# Mutational analysis of a nanobody designed against a Bacteroidota carrier domain-containing protein

The target was a carrier domain-containing protein from Bacteroidota.

Target sequence: MNITDFIKKIEEEFEDIQPNSLSLNDILEDKFTWDSINALIFLAHVNVEYDVEITADELIKSVTVNDLFVLVESKYQKTE

Starting nanobody (VHH), numbered sequentially along the chain: QLQLVESGGGLVQAGGSMRLSCAASGTDIVLRMGWHRQAPGKQRELVAKIARRATKYDDSVKGRFTISRDNTKNTVYLQMNSLKVEDTAVYYCAALSVGYGPRNYWGQGTQVTVSS

Predicted complex (target, then binder):
Amino acid sequence: MNITDFIKKIEEEFEDIQPNSLSLNDILEDKFTWDSINALIFLAHVNVEYDVEITADELIKSVTVNDLFVLVESKYQKTE
Amino acid sequence: QLQLVESGGGLVQAGGSMRLSCAASGTDIVLRMGWHRQAPGKQRELVAKIARRATKYDDSVKGRFTISRDNTKNTVYLQMNSLKVEDTAVYYCAALSVGYGPRNYWGQGTQVTVSS
Repeated sequence: MNITDFIKKIEEEFEDIQPNSLSLNDILEDKFTWDSINALIFLAHVNVEYDVEITADELIKSVTVNDLFVLVESKYQKTE
Repeated sequence: QLQLVESGGGLVQAGGSMRLSCAASGTDIVLRMGWHRQAPGKQRELVAKIARRATKYDDSVKGRFTISRDNTKNTVYLQMNSLKVEDTAVYYCAALSVGYGPRNYWGQGTQVTVSS
């Protein structure tokens, strides 16, 4: 699982986020309209793309883009 | 509230193609859609799922099936190519939507029969 691809897929899933606009250290609340609907969209995206299930509590603890990547990678199962 | 209406199933010769459609009607925001199938004597299994753009396929259908979604109509499609007898099953449309909280919805199922 690659951080560059992780970020690119997020940019593609959310229309309001421009390509190449996110970086590892970005604060999530500065980049997203982070309401309950967008949180659910993110959880659905991660479930589909990576077969990973994230709880609301885990998402709330994530502050930066890198926090999300680490969280998802820790649950990601390689399919190779 | 969400209702799922499936169409496109039927009988097809092995090696042939078929396209399934599922329209979601209602005012709910649809987070995820997908297709599952259940062969006789087997448990229901995931075939493919789609978020807004992200897709995932069961290994048995990769390269042969394509899931797609028309976000303006909340309609999901499954293009099935190079069909095999093993693909014979009832195919169910599924959707995760938000209305009164997140809810999973299922269609009634459509029979796909692949003859040799």

All structures and binding outcomes described here came from computation, not from experiment.

Trial 1. The binder mutations R32Q (CDR1), R52G (CDR2) and P102L (CDR3) were together predicted to weaken binding. Neither the starting nanobody nor this variant could be placed reliably on the target, so no contacts explained the result. The starting sequence remained the working design.

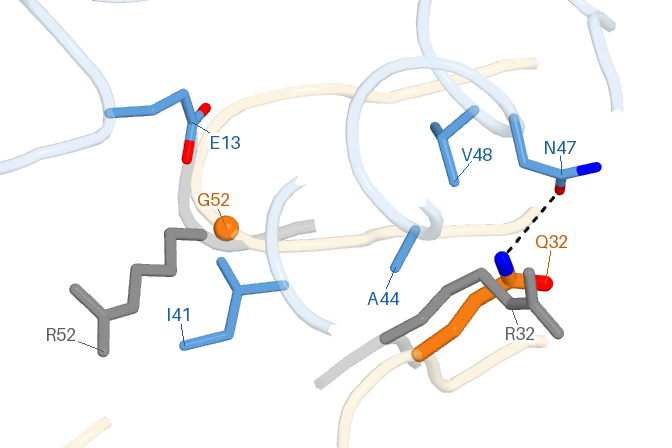
R32Q and R52G are shown with old side chains in gray, new ones in orange, and target E13, I41, A44, N47 and V48 in blue. Dashes in these pictures mark polar contacts in a single prediction; the text counts only contacts that most of the models share.

Trial 2. With G99L in CDR3, predicted affinity fell. Leucine adds bulk and restricts a backbone that glycine leaves flexible, but the binding mode was too uncertain to show whether either effect mattered. G99 was kept.

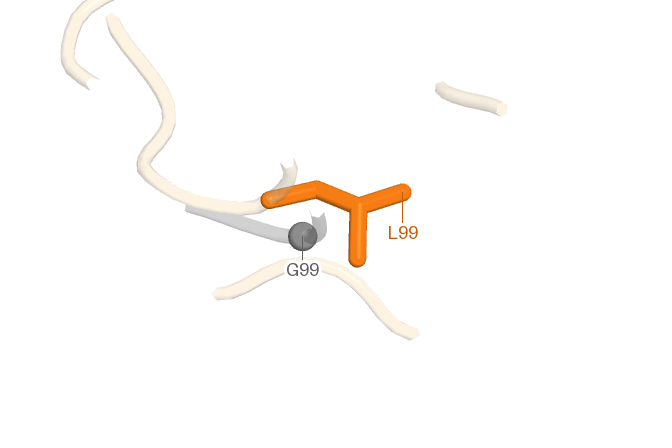
The G99L site is shown, with no target residue near enough to draw.

Trial 3. R52K left predicted binding about the same and was not adopted. The exchange preserved a long, positively charged side chain, and the binder's position stayed unresolved.

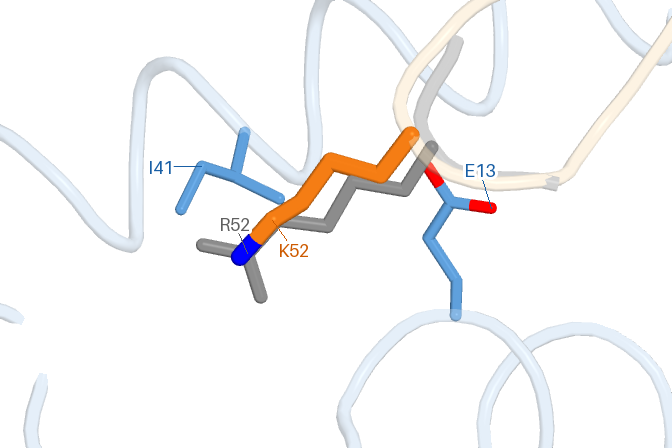
R52K is shown beside target E13 and I41.

Trial 4. K56Y, in CDR2, was predicted to bind worse and was dropped. An aromatic ring replaced a flexible, charged side chain, with no dependable contacts to compare.

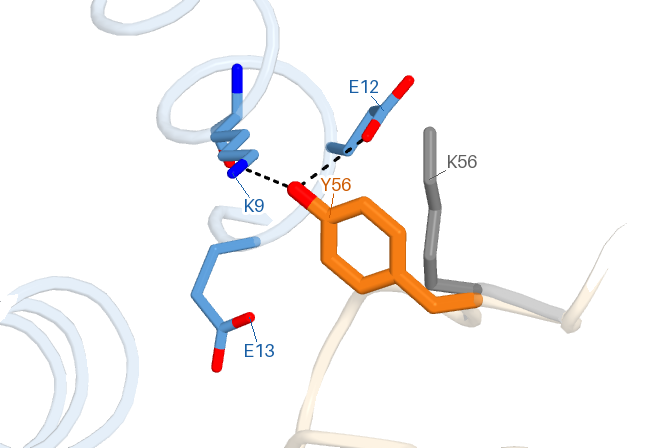
K56Y is shown with target K9, E12 and E13, the old binder superimposed on the new pose.

Trial 5. A51N made the nanobody less likely to bind, by the model. This CDR2 side chain became larger and more polar, the complex remained poorly defined, and alanine was retained.

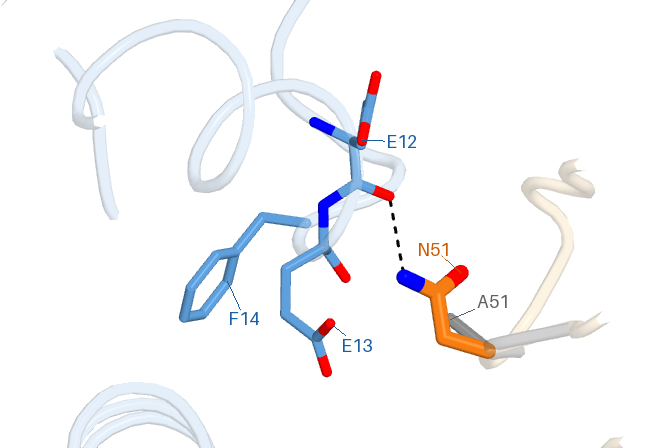
A51N is shown with target E12, E13 and F14, the old binder overlaid on the new pose.

Trial 6. A54P was predicted to weaken binding and was discarded. Proline removes a backbone NH and may have constrained CDR2, although no reliable structure supported that inference.

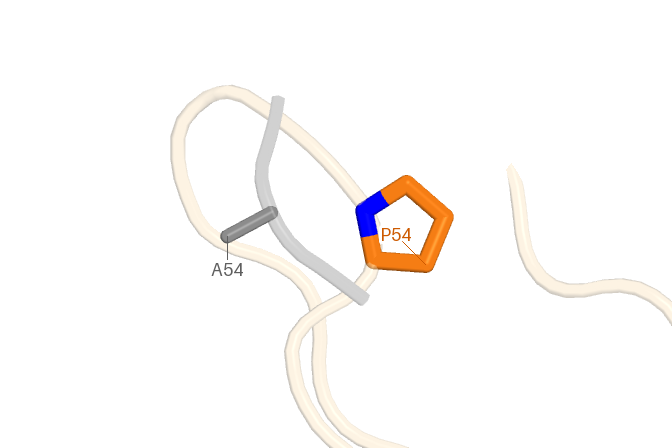
A54P is shown with the old binder laid onto the new pose and no target residue in range.

Trial 7. K56N lowered predicted affinity, so lysine stayed. Like tyrosine, asparagine removed the positive charge, hinting that charge was useful here, but the orientation on the target was still uncertain.

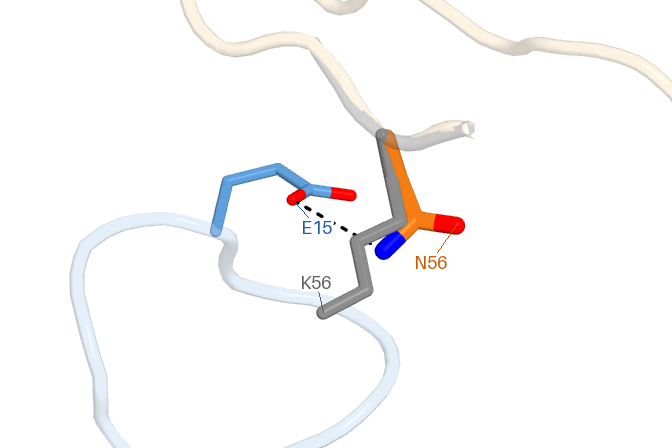
K56N is shown near target E15, with the old binder superimposed on the new pose.

Trial 8. R32L was predicted to bind worse. It traded a charged side chain for a shorter hydrophobic one without yielding an interpretable interface, and the working design was still the starting sequence.

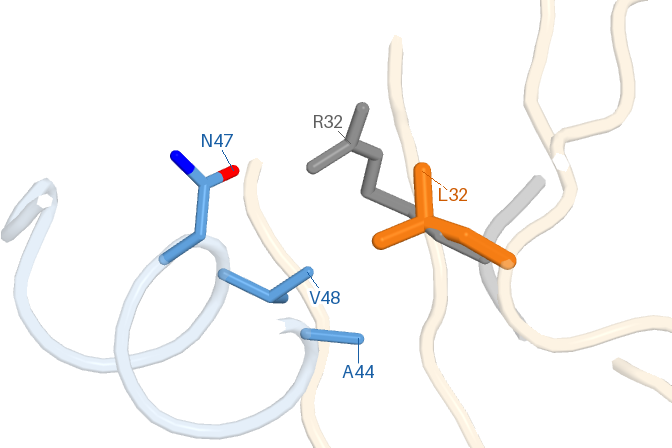
R32L is shown with target A44, N47 and V48.

Trial 9. R52L was predicted to strengthen binding and entered the working design. The complex now had a well-defined arrangement, in which binder L52 rested against target I41 and formed a backbone hydrogen bond to target E13. Because lysine had made no difference, the likely explanation was that the nonpolar surface of I41 suited leucine better than a long, charged side chain.

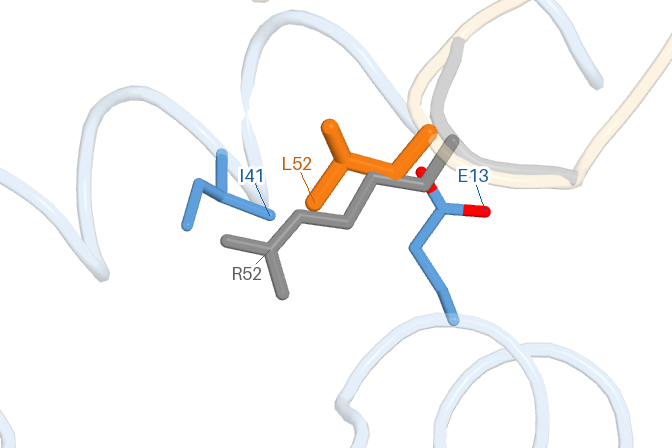
R52L is shown beside target E13 and I41.

Trial 10. With L31M in CDR1, predicted affinity fell. Binder L31 had sat against target L40 and I41, whereas the methionine variant could no longer be placed with confidence. Branched leucine probably fitted this hydrophobic patch better than the more flexible methionine, and it was kept.

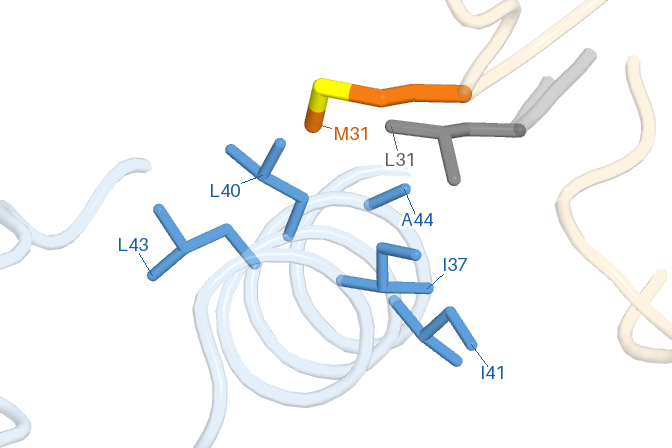
L31M is shown among target I37, L40, I41, L43 and A44.

Trial 11. K56R was predicted to bind better and was carried forward. Lysine had contacted only target V48. Arginine kept that contact, reached target D51 and donated a hydrogen bond to the backbone of target E49, which binder A54 now also touched. The guanidinium group apparently added reach and hydrogen-bond donors while preserving a positive charge beside this acidic stretch.

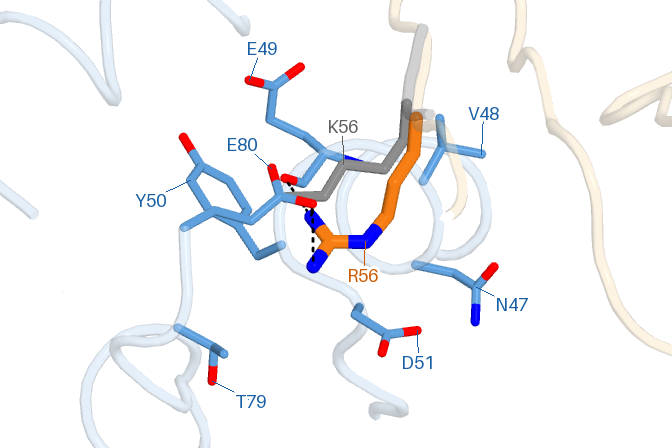
K56R is shown with target residues including V48, E49, D51 and E80.

Trial 12. G99L, now on the design carrying R52L and K56R, was predicted to weaken binding and was left out. Neither residue at this position made a persistent target contact. Binder R53 gained a hydrogen bond to the backbone of target E12, while binder I29 lost contact with target I37, suggesting an indirect effect.

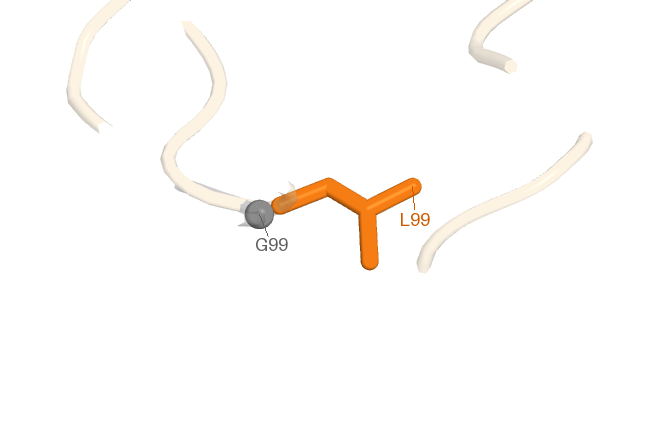
G99L is shown, with no target residue close enough to include.

Trial 13. R32L, G99L and P102Y together raised predicted affinity, and all three joined the working design. Binder R32 had hydrogen-bonded to target N47 and touched V48; L32 instead lay against target A44, N47 and V48. Binder L99 reached target L40, previously contacted by binder P102, while Y102 lay against target N47 and E53 and hydrogen-bonded to the I54 backbone. Elsewhere, binder A51 gained target A44, binder V98 shifted from target L40 to L43, and binder A54 lost target E49. R32L and G99L had each been unfavorable alone in earlier designs, so their effects may have depended on their neighbors, and no single mutation could be credited.

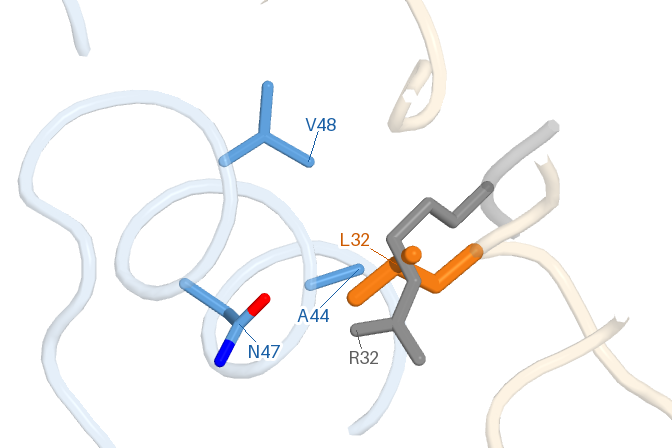
R32L is shown against target A44, N47 and V48.

Trial 14. A51S made binding less likely, by the model, and was rejected. Serine kept alanine's contacts with target A44 and V48 and added a hydrogen bond to target E13, while binder A54 gained target V48, so the contacts did not explain the decline. Burying a polar group beside nonpolar residues may have cost more than the bond returned, consistent with A51N.

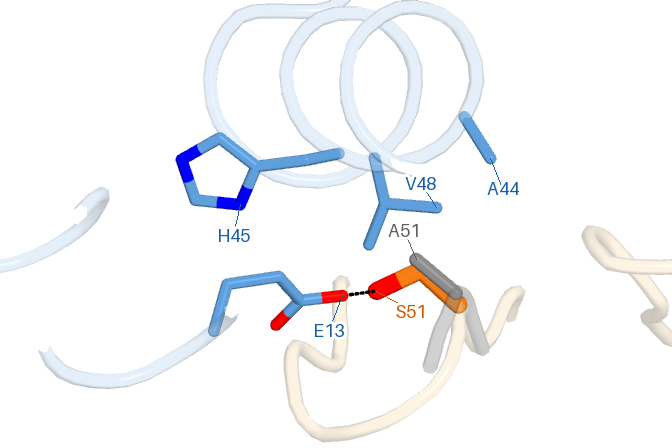
A51S is shown with target E13, A44, H45 and V48.

Trial 15. Y102I was predicted to bind far worse. Isoleucine touched only target L40, giving up tyrosine's contacts with target N47 and E53 and its hydrogen bond to the I54 backbone. Binder L32 also lost target A44 and N47, and binder K49 lost its bond to the N47 backbone; new contacts from binder A54 to target V48 and E49 did not compensate. Tyrosine, whose long ring and hydroxyl appeared to anchor this side of the interface, was retained.

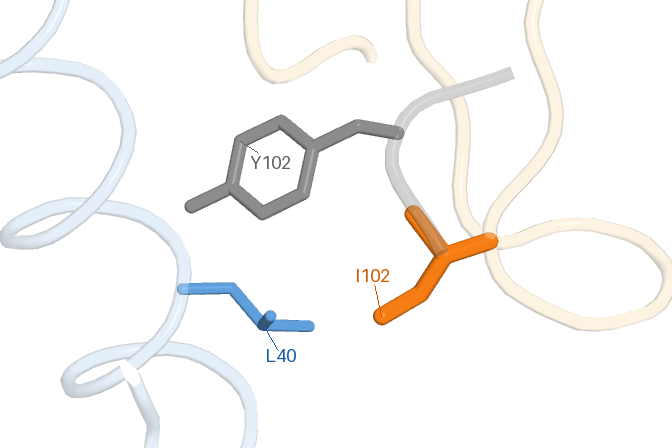
Y102I is shown near target L40, with the old binder overlaid on the new pose.

Trial 16. R56E lowered predicted affinity and was not kept. Arginine had contacted target V48, formed a salt bridge with D51 and hydrogen-bonded to the E49 backbone. Glutamate merely grazed V48, and binder L32 lost its own contact with that target residue. Repulsion from the nearby acidic side chains was a plausible cause.

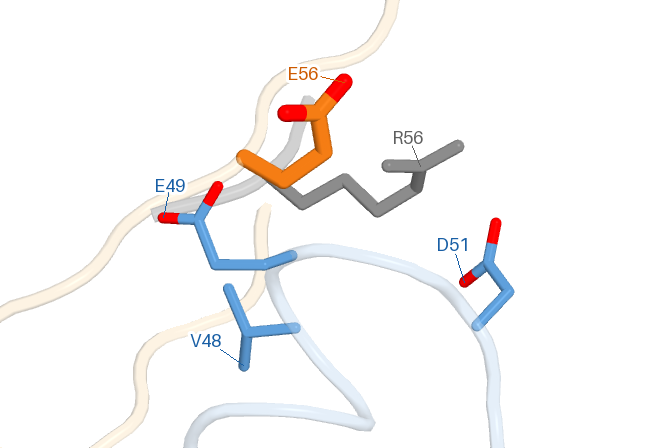
R56E is shown with target V48, E49 and D51.

Trial 17. L96M, in CDR3, was predicted to strengthen binding and was adopted. Both leucine and methionine made only marginal contact with target N47, so direct contacts did not account for the gain. Binder L31 gained target A44 and binder R53 hydrogen-bonded to the backbone of target E12, possibly reflecting a subtle resettling of the loops.

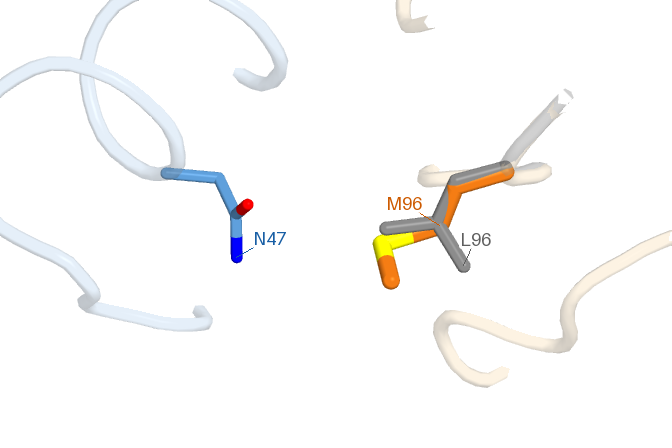
L96M is shown beside target N47.

Trial 18. With K49I, R56F and L99I together, predicted affinity fell sharply. Binder K49 had hydrogen-bonded to the side chain and backbone of target N47, touched V48 and formed a salt bridge with D51. Binder R56 had engaged target V48, the E49 backbone and, by a salt bridge, E80, while binder L99 had contacted target L40. The variant had no reliable placement and was discarded. Removing two positive charges from an acidic region was a likely cause, although the mutations were not separated.

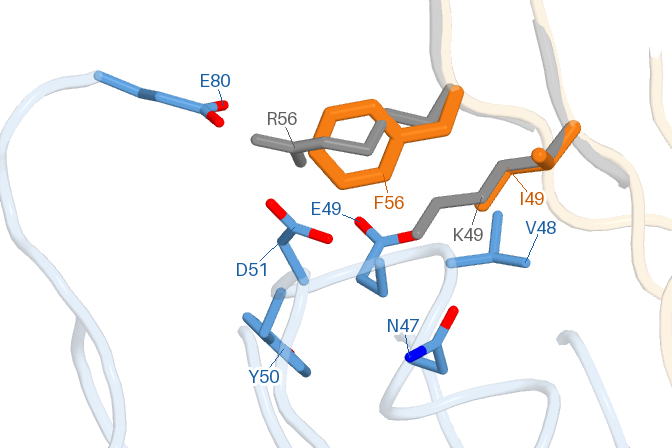
R56F and K49I are shown with target residues including N47, V48, E49, D51 and E80, the variant laid onto the earlier design's pose.

Trial 19. L32I was predicted to bind worse, and leucine was kept. Both isomers contacted target A44, N47 and V48, but with isoleucine, binder L31 lost target A44 and binder Y102 lost its packing against target I54. Branching closer to the backbone may have displaced these neighbors.

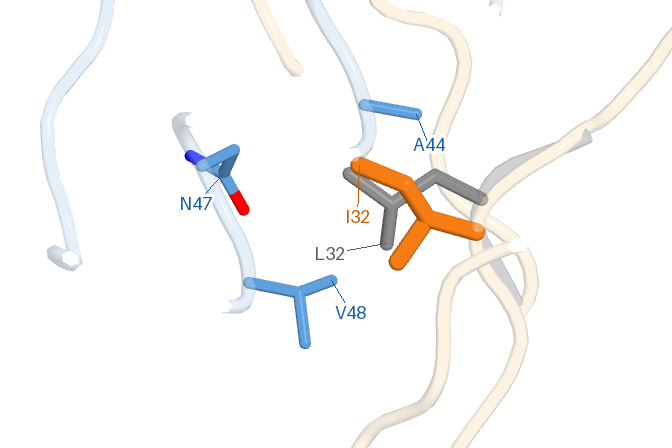
L32I is shown with target A44, N47 and V48.

The best design was the one from trial 17, carrying R32L, R52L, K56R, L96M, G99L and P102Y. It was predicted to bind far better than the starting nanobody, with a confidently modelled interface.

Final sequence: QLQLVESGGGLVQAGGSMRLSCAASGTDIVLLMGWHRQAPGKQRELVAKIALRATRYDDSVKGRFTISRDNTKNTVYLQMNSLKVEDTAVYYCAAMSVLYGYRNYWGQGTQVTVSS

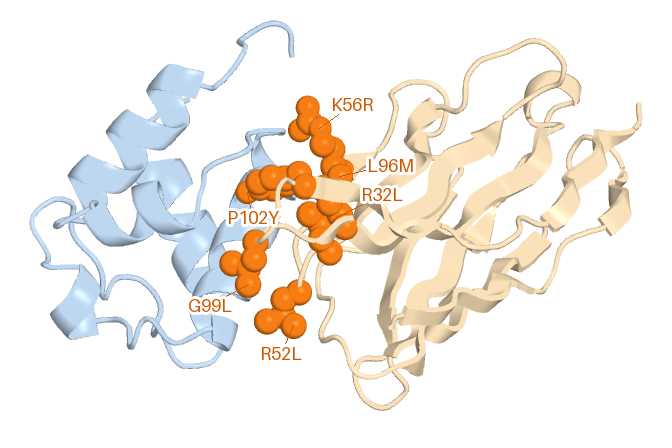
The final complex is shown with the target in pale blue, the binder in pale orange and the side chains that differ from the start as orange spheres.

The predictions favored a binder that covered the helical patch of target L40, I41, L43, A44 and V48 with nonpolar side chains. Binder L31, L32, A51, L52, V98 and L99 supplied this surface. Shape appeared to matter as well as hydrophobicity, since leucine was preferred to methionine at 31 and to isoleucine at 32. Methionine was preferred to leucine at 96, for no evident direct reason.

Around that patch, the predictions favored polar anchors. Binder K49 and R56 placed positive charges by target D51 and E80 and hydrogen-bonded to target N47 and the E49 backbone. Tyrosine at binder position 102 reached target N47, E53 and I54, and the backbone of binder residues 52 to 54 hydrogen-bonded to target E13. The changes to avoid, by the model, were polar residues at binder position 51, a long cationic side chain at 52, proline at 54, loss of positive charge at 56 (and possibly 49), isoleucine at 102, and leucine at 99 introduced on its own.